The target is a DUF892 family protein from Chryseobacterium, and the site examined here lies mostly on its helices, with a loop at one edge. The site poses a mixed chemical problem. Greasy side chains sit beside glutamines that can hydrogen-bond, and beside lysines and a glutamate that carry charge. A binder must cover the greasy parts without leaving the polar ones unsatisfied. The binder is a 63-residue miniprotein that meets the site with two helices and a short leading loop. Every structure and every ranking below is a plausible estimate computed by a structure prediction model; nothing was measured in a laboratory.

Target sequence: MITKTTNNNTPHQIGSMTKSFPVKKNEVKNPYLYSFFITSLNIIYFAENDIVNFLEYMGKATVAEELREVLECQQLKAKKQVSHLKRIFKLLDEKPEKIESEFIKDILKENDKIMDSTERGSVKRDASFIIATQKILQYKMTTYKGLTELALTVGQDRVANLLEKILDVEKIYKY

Starting binder sequence: MFTTQEALNRILLRLLRAAIEDDDGGEGSEELVEIAADYYAEFFFVELYDDDDEEEEEERRRR

Computed backbone of the complex, before any changes:
């Protein structure tokens, strides 16, 4: 209890601050923006789980050793991001609720078409795996950048810190 | 800084070069070029690639 100095040194005059940003433990002044933030977190959380599975699938399907190494490294990163997002939901005192990513759904549909029209080890198939992975990486980078800004805007500085670390990890291949 | 995109681009270039060198039938490499062109025009070379922007991933192939 930091604020026990009599009564005139209250910690803050709520509502009397200029256009104040009163942030309470799990309450926000703009419920619409907070709801959008939570929705966006749910989308990326379940997308990362789908990405883990898809990266494993591509890693087993390619015959190109160098590509498999990149895909395995990316899978480990996606697993770490799932863990980080779980921690973020705990910090927010929110329960994850499944919301599908239309982007990931489209990537998987395109992969089904490629698998139906190519052979294992073909250049077209392996190039398609590379391109799908690059699309996923761009999606993740854009999403985490936006989520970091949303977290700051709704006054969740610790969550923004974790999201920024996720973004930094996504940039570097290995070290 | 070595990025995952740079690693994937190098592998893709290697695959495309090998397909061109082995191309007696040509059909697989034509489809691959179409896929890559569509993707890079849409995401990498038109939207992300500013030739006067020196952000994080641009400088490997031009000044």
């Amino acid at each position: 209890m930091i604020t026990k100095t009599t009564n005139n040194n209250t910690p803050h005059q709520i509502g009397s601050m200029t256009k104040s940003f009163p942030v309470k433990k799990n309450e926000v002044k703009n419920p619409y923006l907070y709801s959008f933030f939570i929705t966006s977190l749910n989308i990326i959380y379940f997308a990362e789980n789908d990405i883990v599975n898809f990266l494993e699938y591509m890693g087993k399907a390619t015959v190109a050793e160098e590509l498999r190494e990149v895909l395995e490294c990316q899978q480990l990163k996606a697993k770490k991001q799932v863990s980080h997002l779980k921690r973020i939901f705990k910090l927010l005192d929110e329960k994850p609720e499944k919301i599908e990513s239309e982007f990931i759904k489209d990537i998987l549909k395109e992969n089904d078409k490629i698998m139906d029209s190519t052979e294992r080890g073909s250049v077209k198939r392996d190039a398609s795996f590379i391109i799908a992975t690059q699309k996923i990486l761009q999606y993740k980078m854009t999403t985490y950048k936006g989520l970091t800004e949303l977290a700051l805007t709704v006054g969740q500085d610790r969550v923004a810190n974790l999201l920024e670390k996720i973004l930094d990890v996504e940039k570097i291949y290995k070290y | 800084m070595f990025t995952t995109q740079e690693a994937l681009n190098r592998i893709l270039l290697r695959l495309l070069r090998a397909a061109i060198e082995d191309d007696d039938g040509g059909e697989g490499s034509e489809e691959l070029v179409e896929i890559a062109a569509d993707y890079y025009a849409e995401f990498f070379f038109v939207e992300l690639y500013d030739d006067d922007d020196e952000e994080e991933e641009e400088e490997r192939r031009r000044r």

In the starting model, the binder's first helix ran along the target's Val70, Ile130 and Gln134. Its Leu8, Ile11 and Leu12 supplied greasy contacts, while Gln5 and Asn9 hydrogen-bonded to Gln134. Binder Arg14 formed a salt bridge with target Glu66. On the second helix, Glu31 paired with target Lys124 and Tyr40 hydrogen-bonded to Gln134. This design was the first current lead.

The first mutant, M1W/I11E, came out behind in the prediction, so the starting design stayed the current lead. Met1, in the loop, had rested against target Ile172, and Ile11, on the first helix, had covered Glu66, Leu67 and Ile130. Neither new side chain was placed with confidence. A likely reason is that Glu11 brought a negative charge to a greasy patch that also holds the like-charged Glu66, though the share of M1W is unknown.

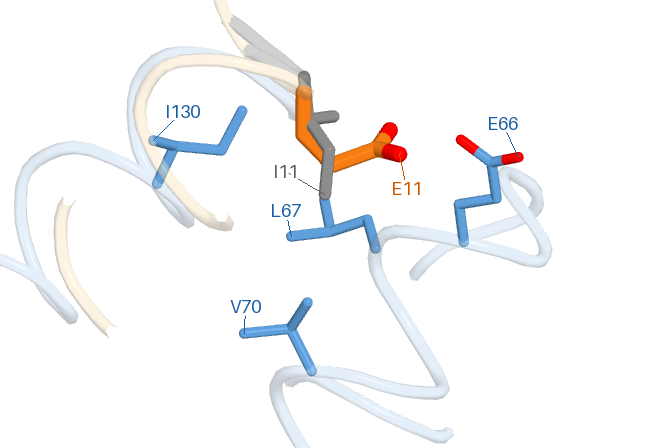
Close-up of I11E, with the old side chain gray, the new one orange, and the target's Glu66, Leu67, Val70 and Ile130 blue. Each close-up shows one of several predicted models, with close polar atoms joined by dashes; the discussion ignores those that don't recur across predictions.

The mutant I11S/A36I was also predicted to bind worse than the current lead, which was kept. Serine at position 11 is small and polar, so it probably could not replace the greasy cover that Ile11 gave Leu67 and Ile130. Ala36, on the second helix, had no steady contact with the target, and the model was unsure where either replacement sat.

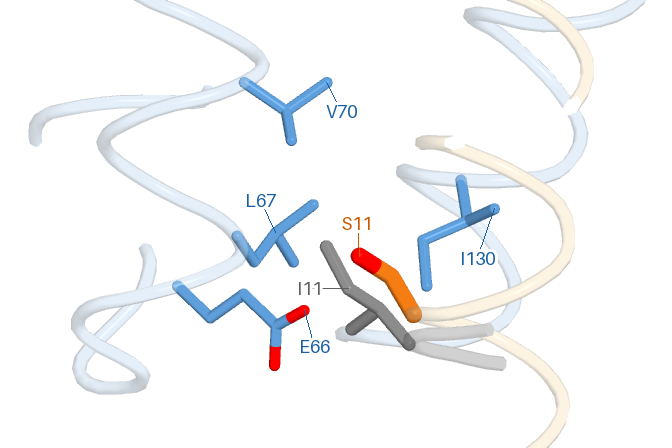
Close-up of I11S beside the target's Glu66, Leu67, Val70 and Ile130.

L8I/L15I/A36L made no real difference to the ranking, and the current lead was unchanged. Leu8 had touched Val70, Ile130, Thr133 and Gln134, and Leu15 had touched Asp126. The two isoleucines are as greasy as the leucines they replaced, which may be why little changed. The new side chains were not confidently positioned, so the contacts cannot settle the matter.

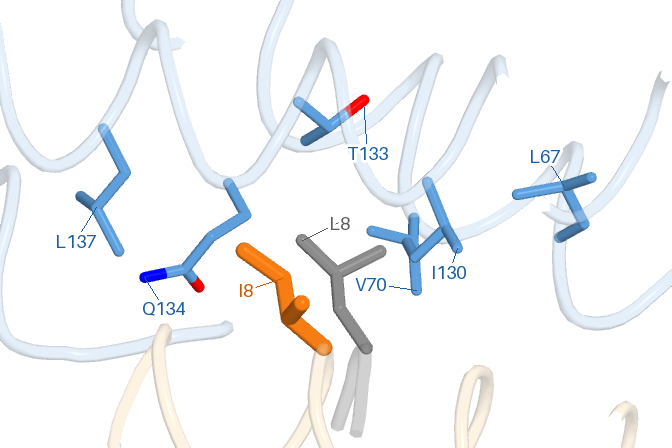
Close-up of L8I beside the target's Leu67, Val70, Ile130, Thr133, Gln134 and Leu137.

With the single replacement L32A, the modelled interface improved, and this mutant became the current lead. Leu32, on the second helix, had rested against target Val123, and Ala32 gave that contact up. In exchange, binder Ile35 reached Ala127 and Glu42 reached Lys135. The smaller side chain perhaps relieved crowding and let its neighbors meet the target.

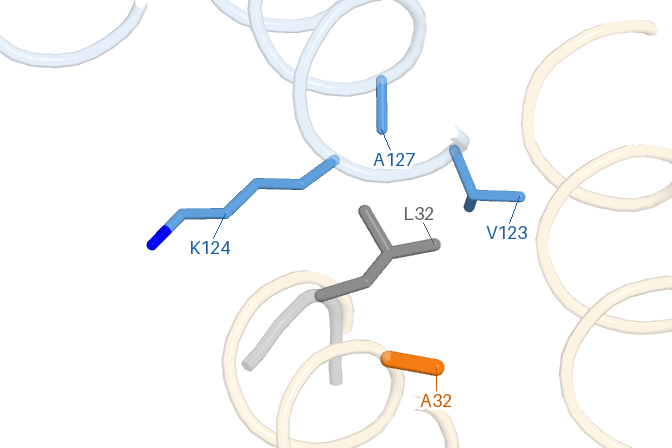
Close-up of L32A beside the target's Val123, Lys124 and Ala127.

T4N/I35R was far less likely to bind, by the model, and was dropped. Thr4, at the start of the first helix, had hydrogen-bonded to Gln74 and touched Leu137 and Tyr173. Ile35 had lain against Lys124 and Ala127. Neither replacement had a trustworthy position. Arg35 would put a positive charge near the positive Lys124, a plausible source of trouble, but T4N was not tested apart from it.

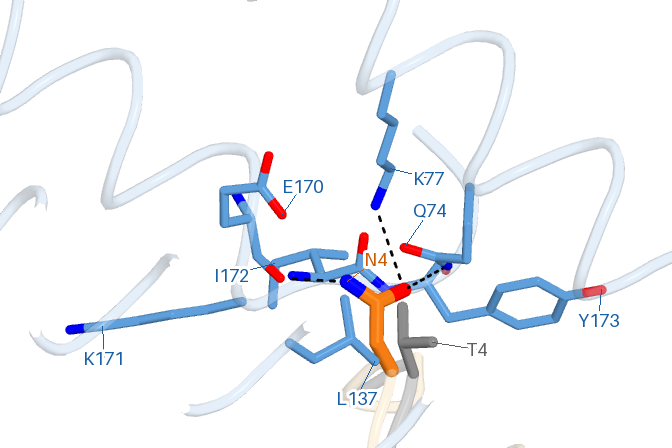
Close-up of T4N beside the target's Gln74, Lys77, Leu137, Glu170, Lys171, Ile172 and Tyr173.

T4P/A7V/N9T, all on the first helix, ranked better and became the current lead. Pro4 lost the hydrogen bond to Gln74 and the contact with Leu137, but still touched Gln74 and Tyr173 and added Ile172. Val7 stayed against Tyr173, as Ala7 had, and Thr9 kept the hydrogen bond to Gln134. The backbone of Gln5 also gained a hydrogen bond to Gln134. Valine's larger greasy surface may suit the ring of Tyr173, yet the three replacements cannot be credited separately.

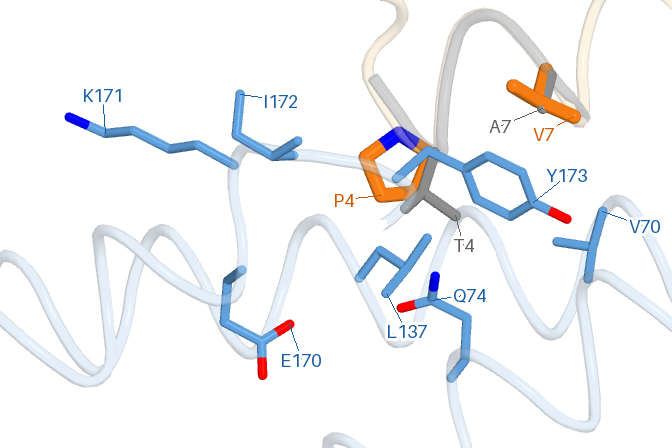
Close-up of T4P and A7V beside the target's Val70, Gln74, Leu137, Glu170, Lys171, Ile172 and Tyr173.

G28D/E31D/Y39F, on the second helix, came out ahead in the prediction and was carried forward as the current lead. Gly28 had touched nothing, whereas the side chain of Asp28 hydrogen-bonded to Ser122 and to the backbone of Val123 and Lys124. Asp31 formed a salt bridge with Lys124, where Glu31 had bonded to that residue's backbone. Phe39 kept Ile131 and added Gln134 and Lys135. Some contacts were lost, including the salt bridge from Glu42 to Lys135. The new polar and charged links near Lys124 probably outweighed them, though no single replacement was isolated.

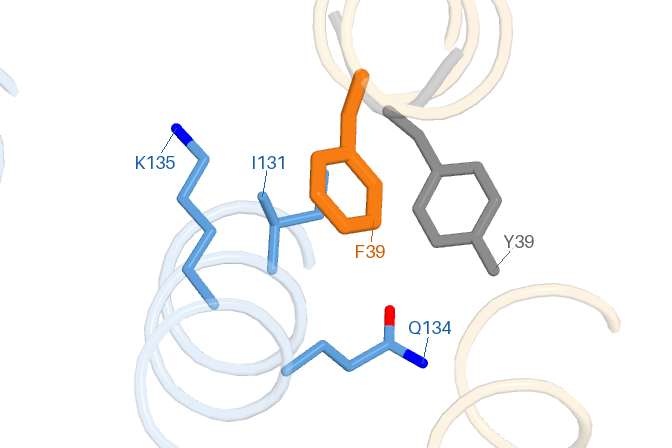
Close-up of Y39F beside the target's Ile131, Gln134 and Lys135.

F2M/L16V/R61A was predicted to bind far worse, and the current lead held. Phe2, in the loop, was joined to Tyr173 backbone to backbone, and Met2 kept that bond. Leu16 and Arg61 touched no target residue before or after replacement. Gln5 lost Leu137, and Leu15 lost Val123 and Ala127, but these contacts do not explain so large a drop.

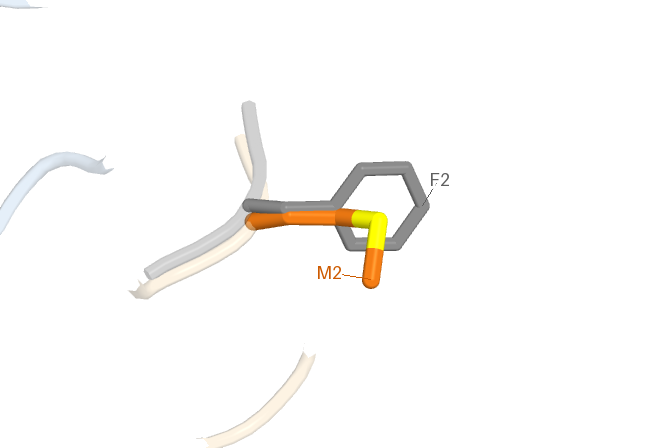
Close-up of F2M, where no target residue is close enough to be drawn.

In F2L/D31N/F39L the modelled interface deteriorated greatly, so this mutant was set aside. Leu2 kept the backbone bond to Tyr173. Asn31 lost both the contact and the salt bridge with Lys124, and Leu39 only grazed Ile131, no longer reaching Gln134 or Lys135. Asparagine has no charge to pair with a lysine, which probably contributed, but the effect of F39L cannot be separated from it.

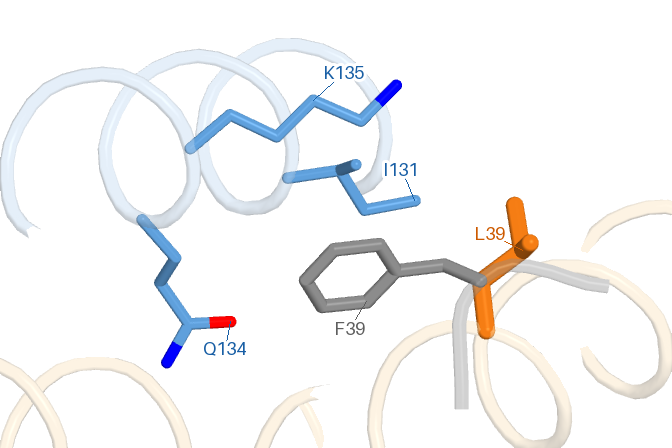
Close-up of F39L beside the target's Ile131, Gln134 and Lys135.

Y40F, tried alone, ranked worse than the current lead, which was kept. Tyr40, on the second helix, had hydrogen-bonded to Gln134, and Phe40 had no steady contact. Phenylalanine lacks tyrosine's hydroxyl group, so the loss of that bond is the likeliest reason. Asp28 also lost its contacts with Ser122, and Phe39 its contact with Lys135.

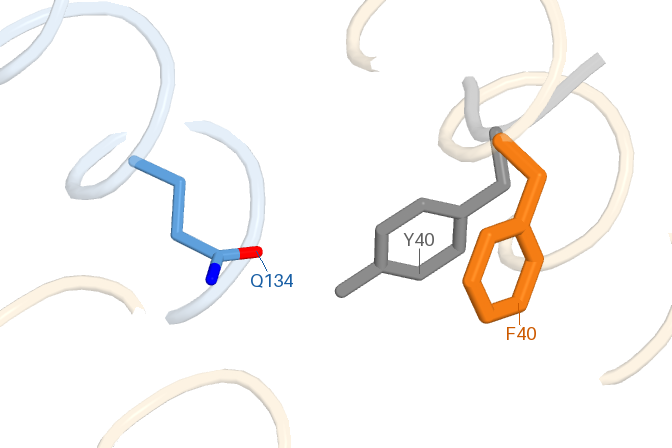
Close-up of Y40F beside the target's Gln134.

F2W/Q5S/A19L was much less likely to bind, by the model, and did not replace the current lead. Trp2 kept the backbone bond to Tyr173, and Leu19 stayed against Val123, as Ala19 had. Ser5 still hydrogen-bonded to Gln134, but lost the bond to that residue's backbone and the contacts with Gln134 and Leu137. Serine is shorter than glutamine and may simply reach less of the target. Ile11 and Leu15 lost contacts too, so the blame stays shared.

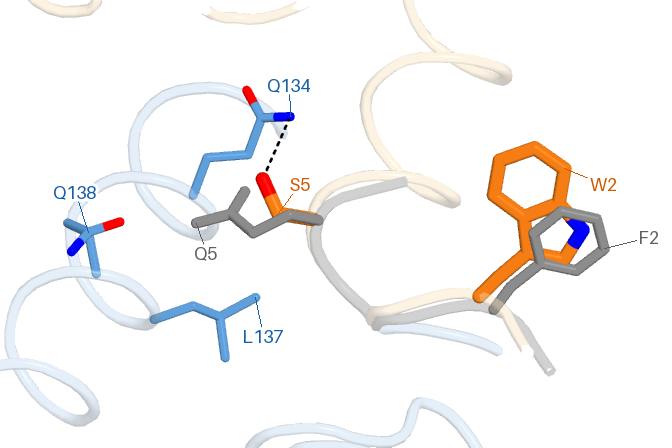
Close-up of Q5S and F2W beside the target's Gln134, Leu137 and Gln138.

I11L/F43Y left the prediction about level, and the current lead stayed in place. Leu11 touched the same Glu66, Leu67 and Ile130 as Ile11, which fits one greasy side chain standing in for another of equal size. Tyr43, on the second helix, gained Lys135, while Gln5 lost its backbone bond to Gln134 and its contact with Leu137.

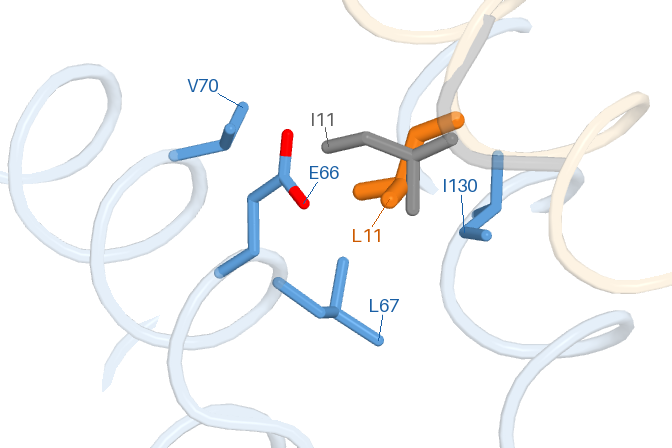
Close-up of I11L beside the target's Glu66, Leu67, Val70 and Ile130.

F2M/F43Y came out behind in the prediction and was not adopted. Met2 again kept the backbone bond to Tyr173, and Tyr43 now merely brushed Gln138. Asp28 lost its hydrogen bond to Ser122, which may have contributed, but the contacts do not show which replacement was responsible.

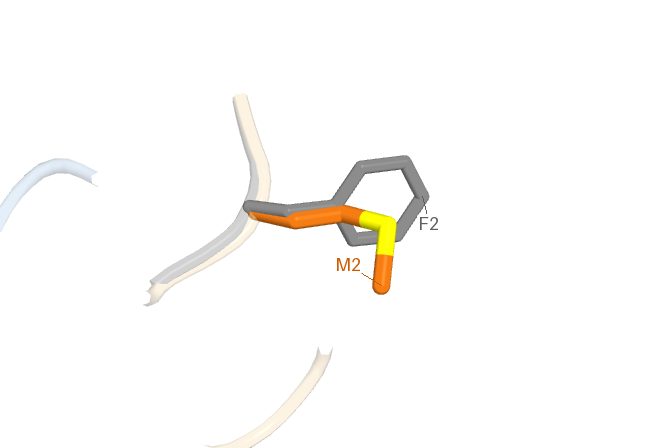
Close-up of F2M in the mutant F2M/F43Y, with no target residue close enough to be drawn.

P4M/A32Q/I35Y was predicted to bind far worse, leaving the current lead as it was. Met4 gained Leu137 and a backbone bond with Lys171, though it lost Ile172. On the second helix, Gln32 lost Val123 and Lys124, Tyr35 lost Lys124 and Ile131, and Asp28 lost most of its bonds. The larger side chains at 32 and 35 may have fitted poorly, though the three replacements came together.

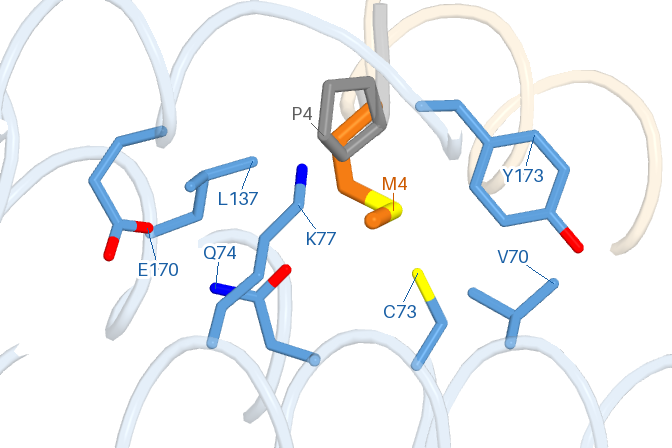
Close-up of P4M beside the target's Val70, Cys73, Gln74, Lys77, Leu137, Glu170 and Tyr173.

F2M on its own ranked about the same as the current lead, which was retained. The backbone bond to Tyr173 survived, and only the contact between Gln5 and Leu137 disappeared. Because that bond does not use the side chain, methionine probably served as well as phenylalanine. F2M alone therefore does not account for the losses seen when it was combined with other replacements.

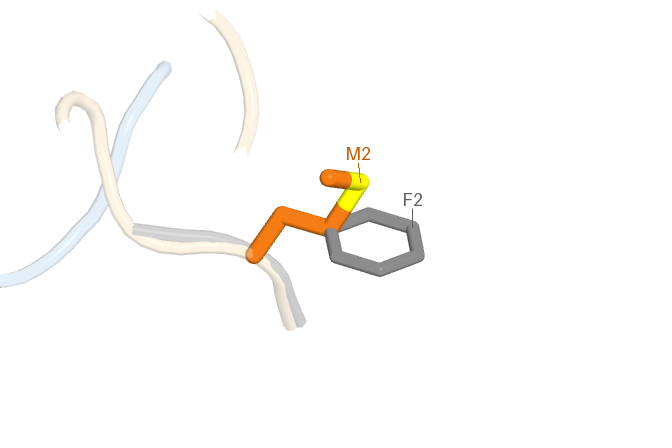
Close-up of F2M as a single replacement, with no target residue close enough to be drawn.

S29T/I35L was more likely to bind, by the model, and became the current lead. Residue 29 touched no target residue as serine or as threonine. Leu35 kept Lys124 but lost Ile131, so the contacts do not explain the gain, and neither replacement was tested alone.

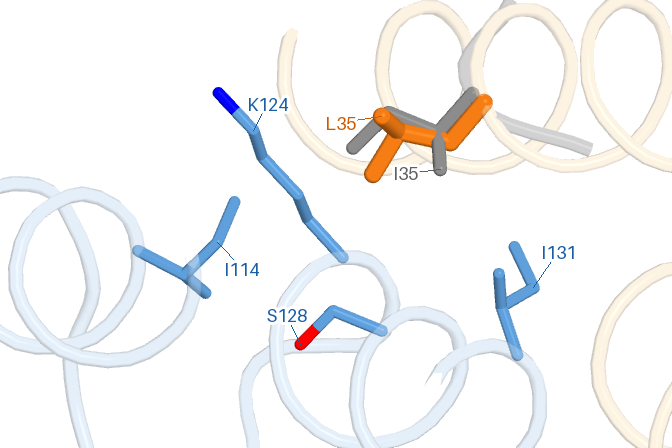
Close-up of I35L beside the target's Ile114, Lys124, Ser128 and Ile131.

That mutant was the best overall, and it ranked far better than the starting design, with an interface modelled confidently.

Best binder sequence: MFTPQEVLTRILLRLLRAAIEDDDGGEDTEDAVELAADFYAEFFFVELYDDDDEEEEEERRRR

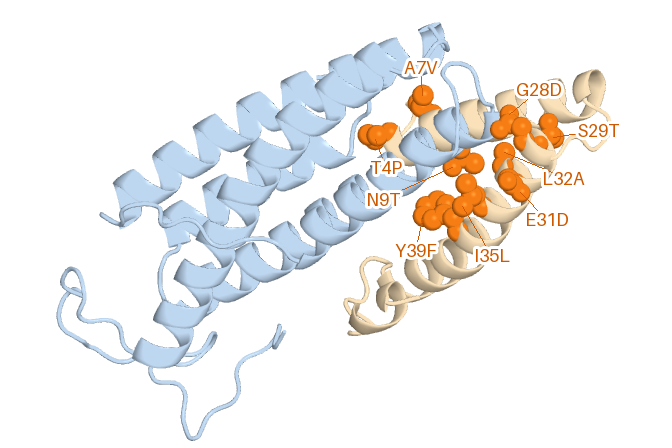
The whole complex, with the target pale blue, the binder pale orange, and the side chains that differ from the start shown as orange spheres.

The predictions favor a binder that matches each part of this target with its own chemistry. On the first helix, position 11 wants a greasy side chain against Leu67: isoleucine and leucine ranked alike, while both mutants with a charged or small polar residue there fell behind. Leu8, Leu12 and Leu15 add greasy cover around Ile130 and Ala127. Position 5 seems to want a long polar side chain such as glutamine for Gln134, though serine was tried only in company.

On the second helix, the clearest needs are tyrosine at 40, for its bond to Gln134, and a small residue at 32, where alanine beat leucine. Acidic residues at 28 and 31 appear to suit the stretch from Ser122 to Lys124, and losing the charge at 31 accompanied a large drop. Position 39 looks best as phenylalanine and position 35 as leucine, both with the doubt that comes from combined replacements. In the loop, position 2 matters mainly through its backbone, so its side chain is freer. What to avoid, by these predictions, is charge or small polar groups at 11, bulk at 32, a positive charge at 35 beside Lys124, and the loss of the hydroxyl at 40.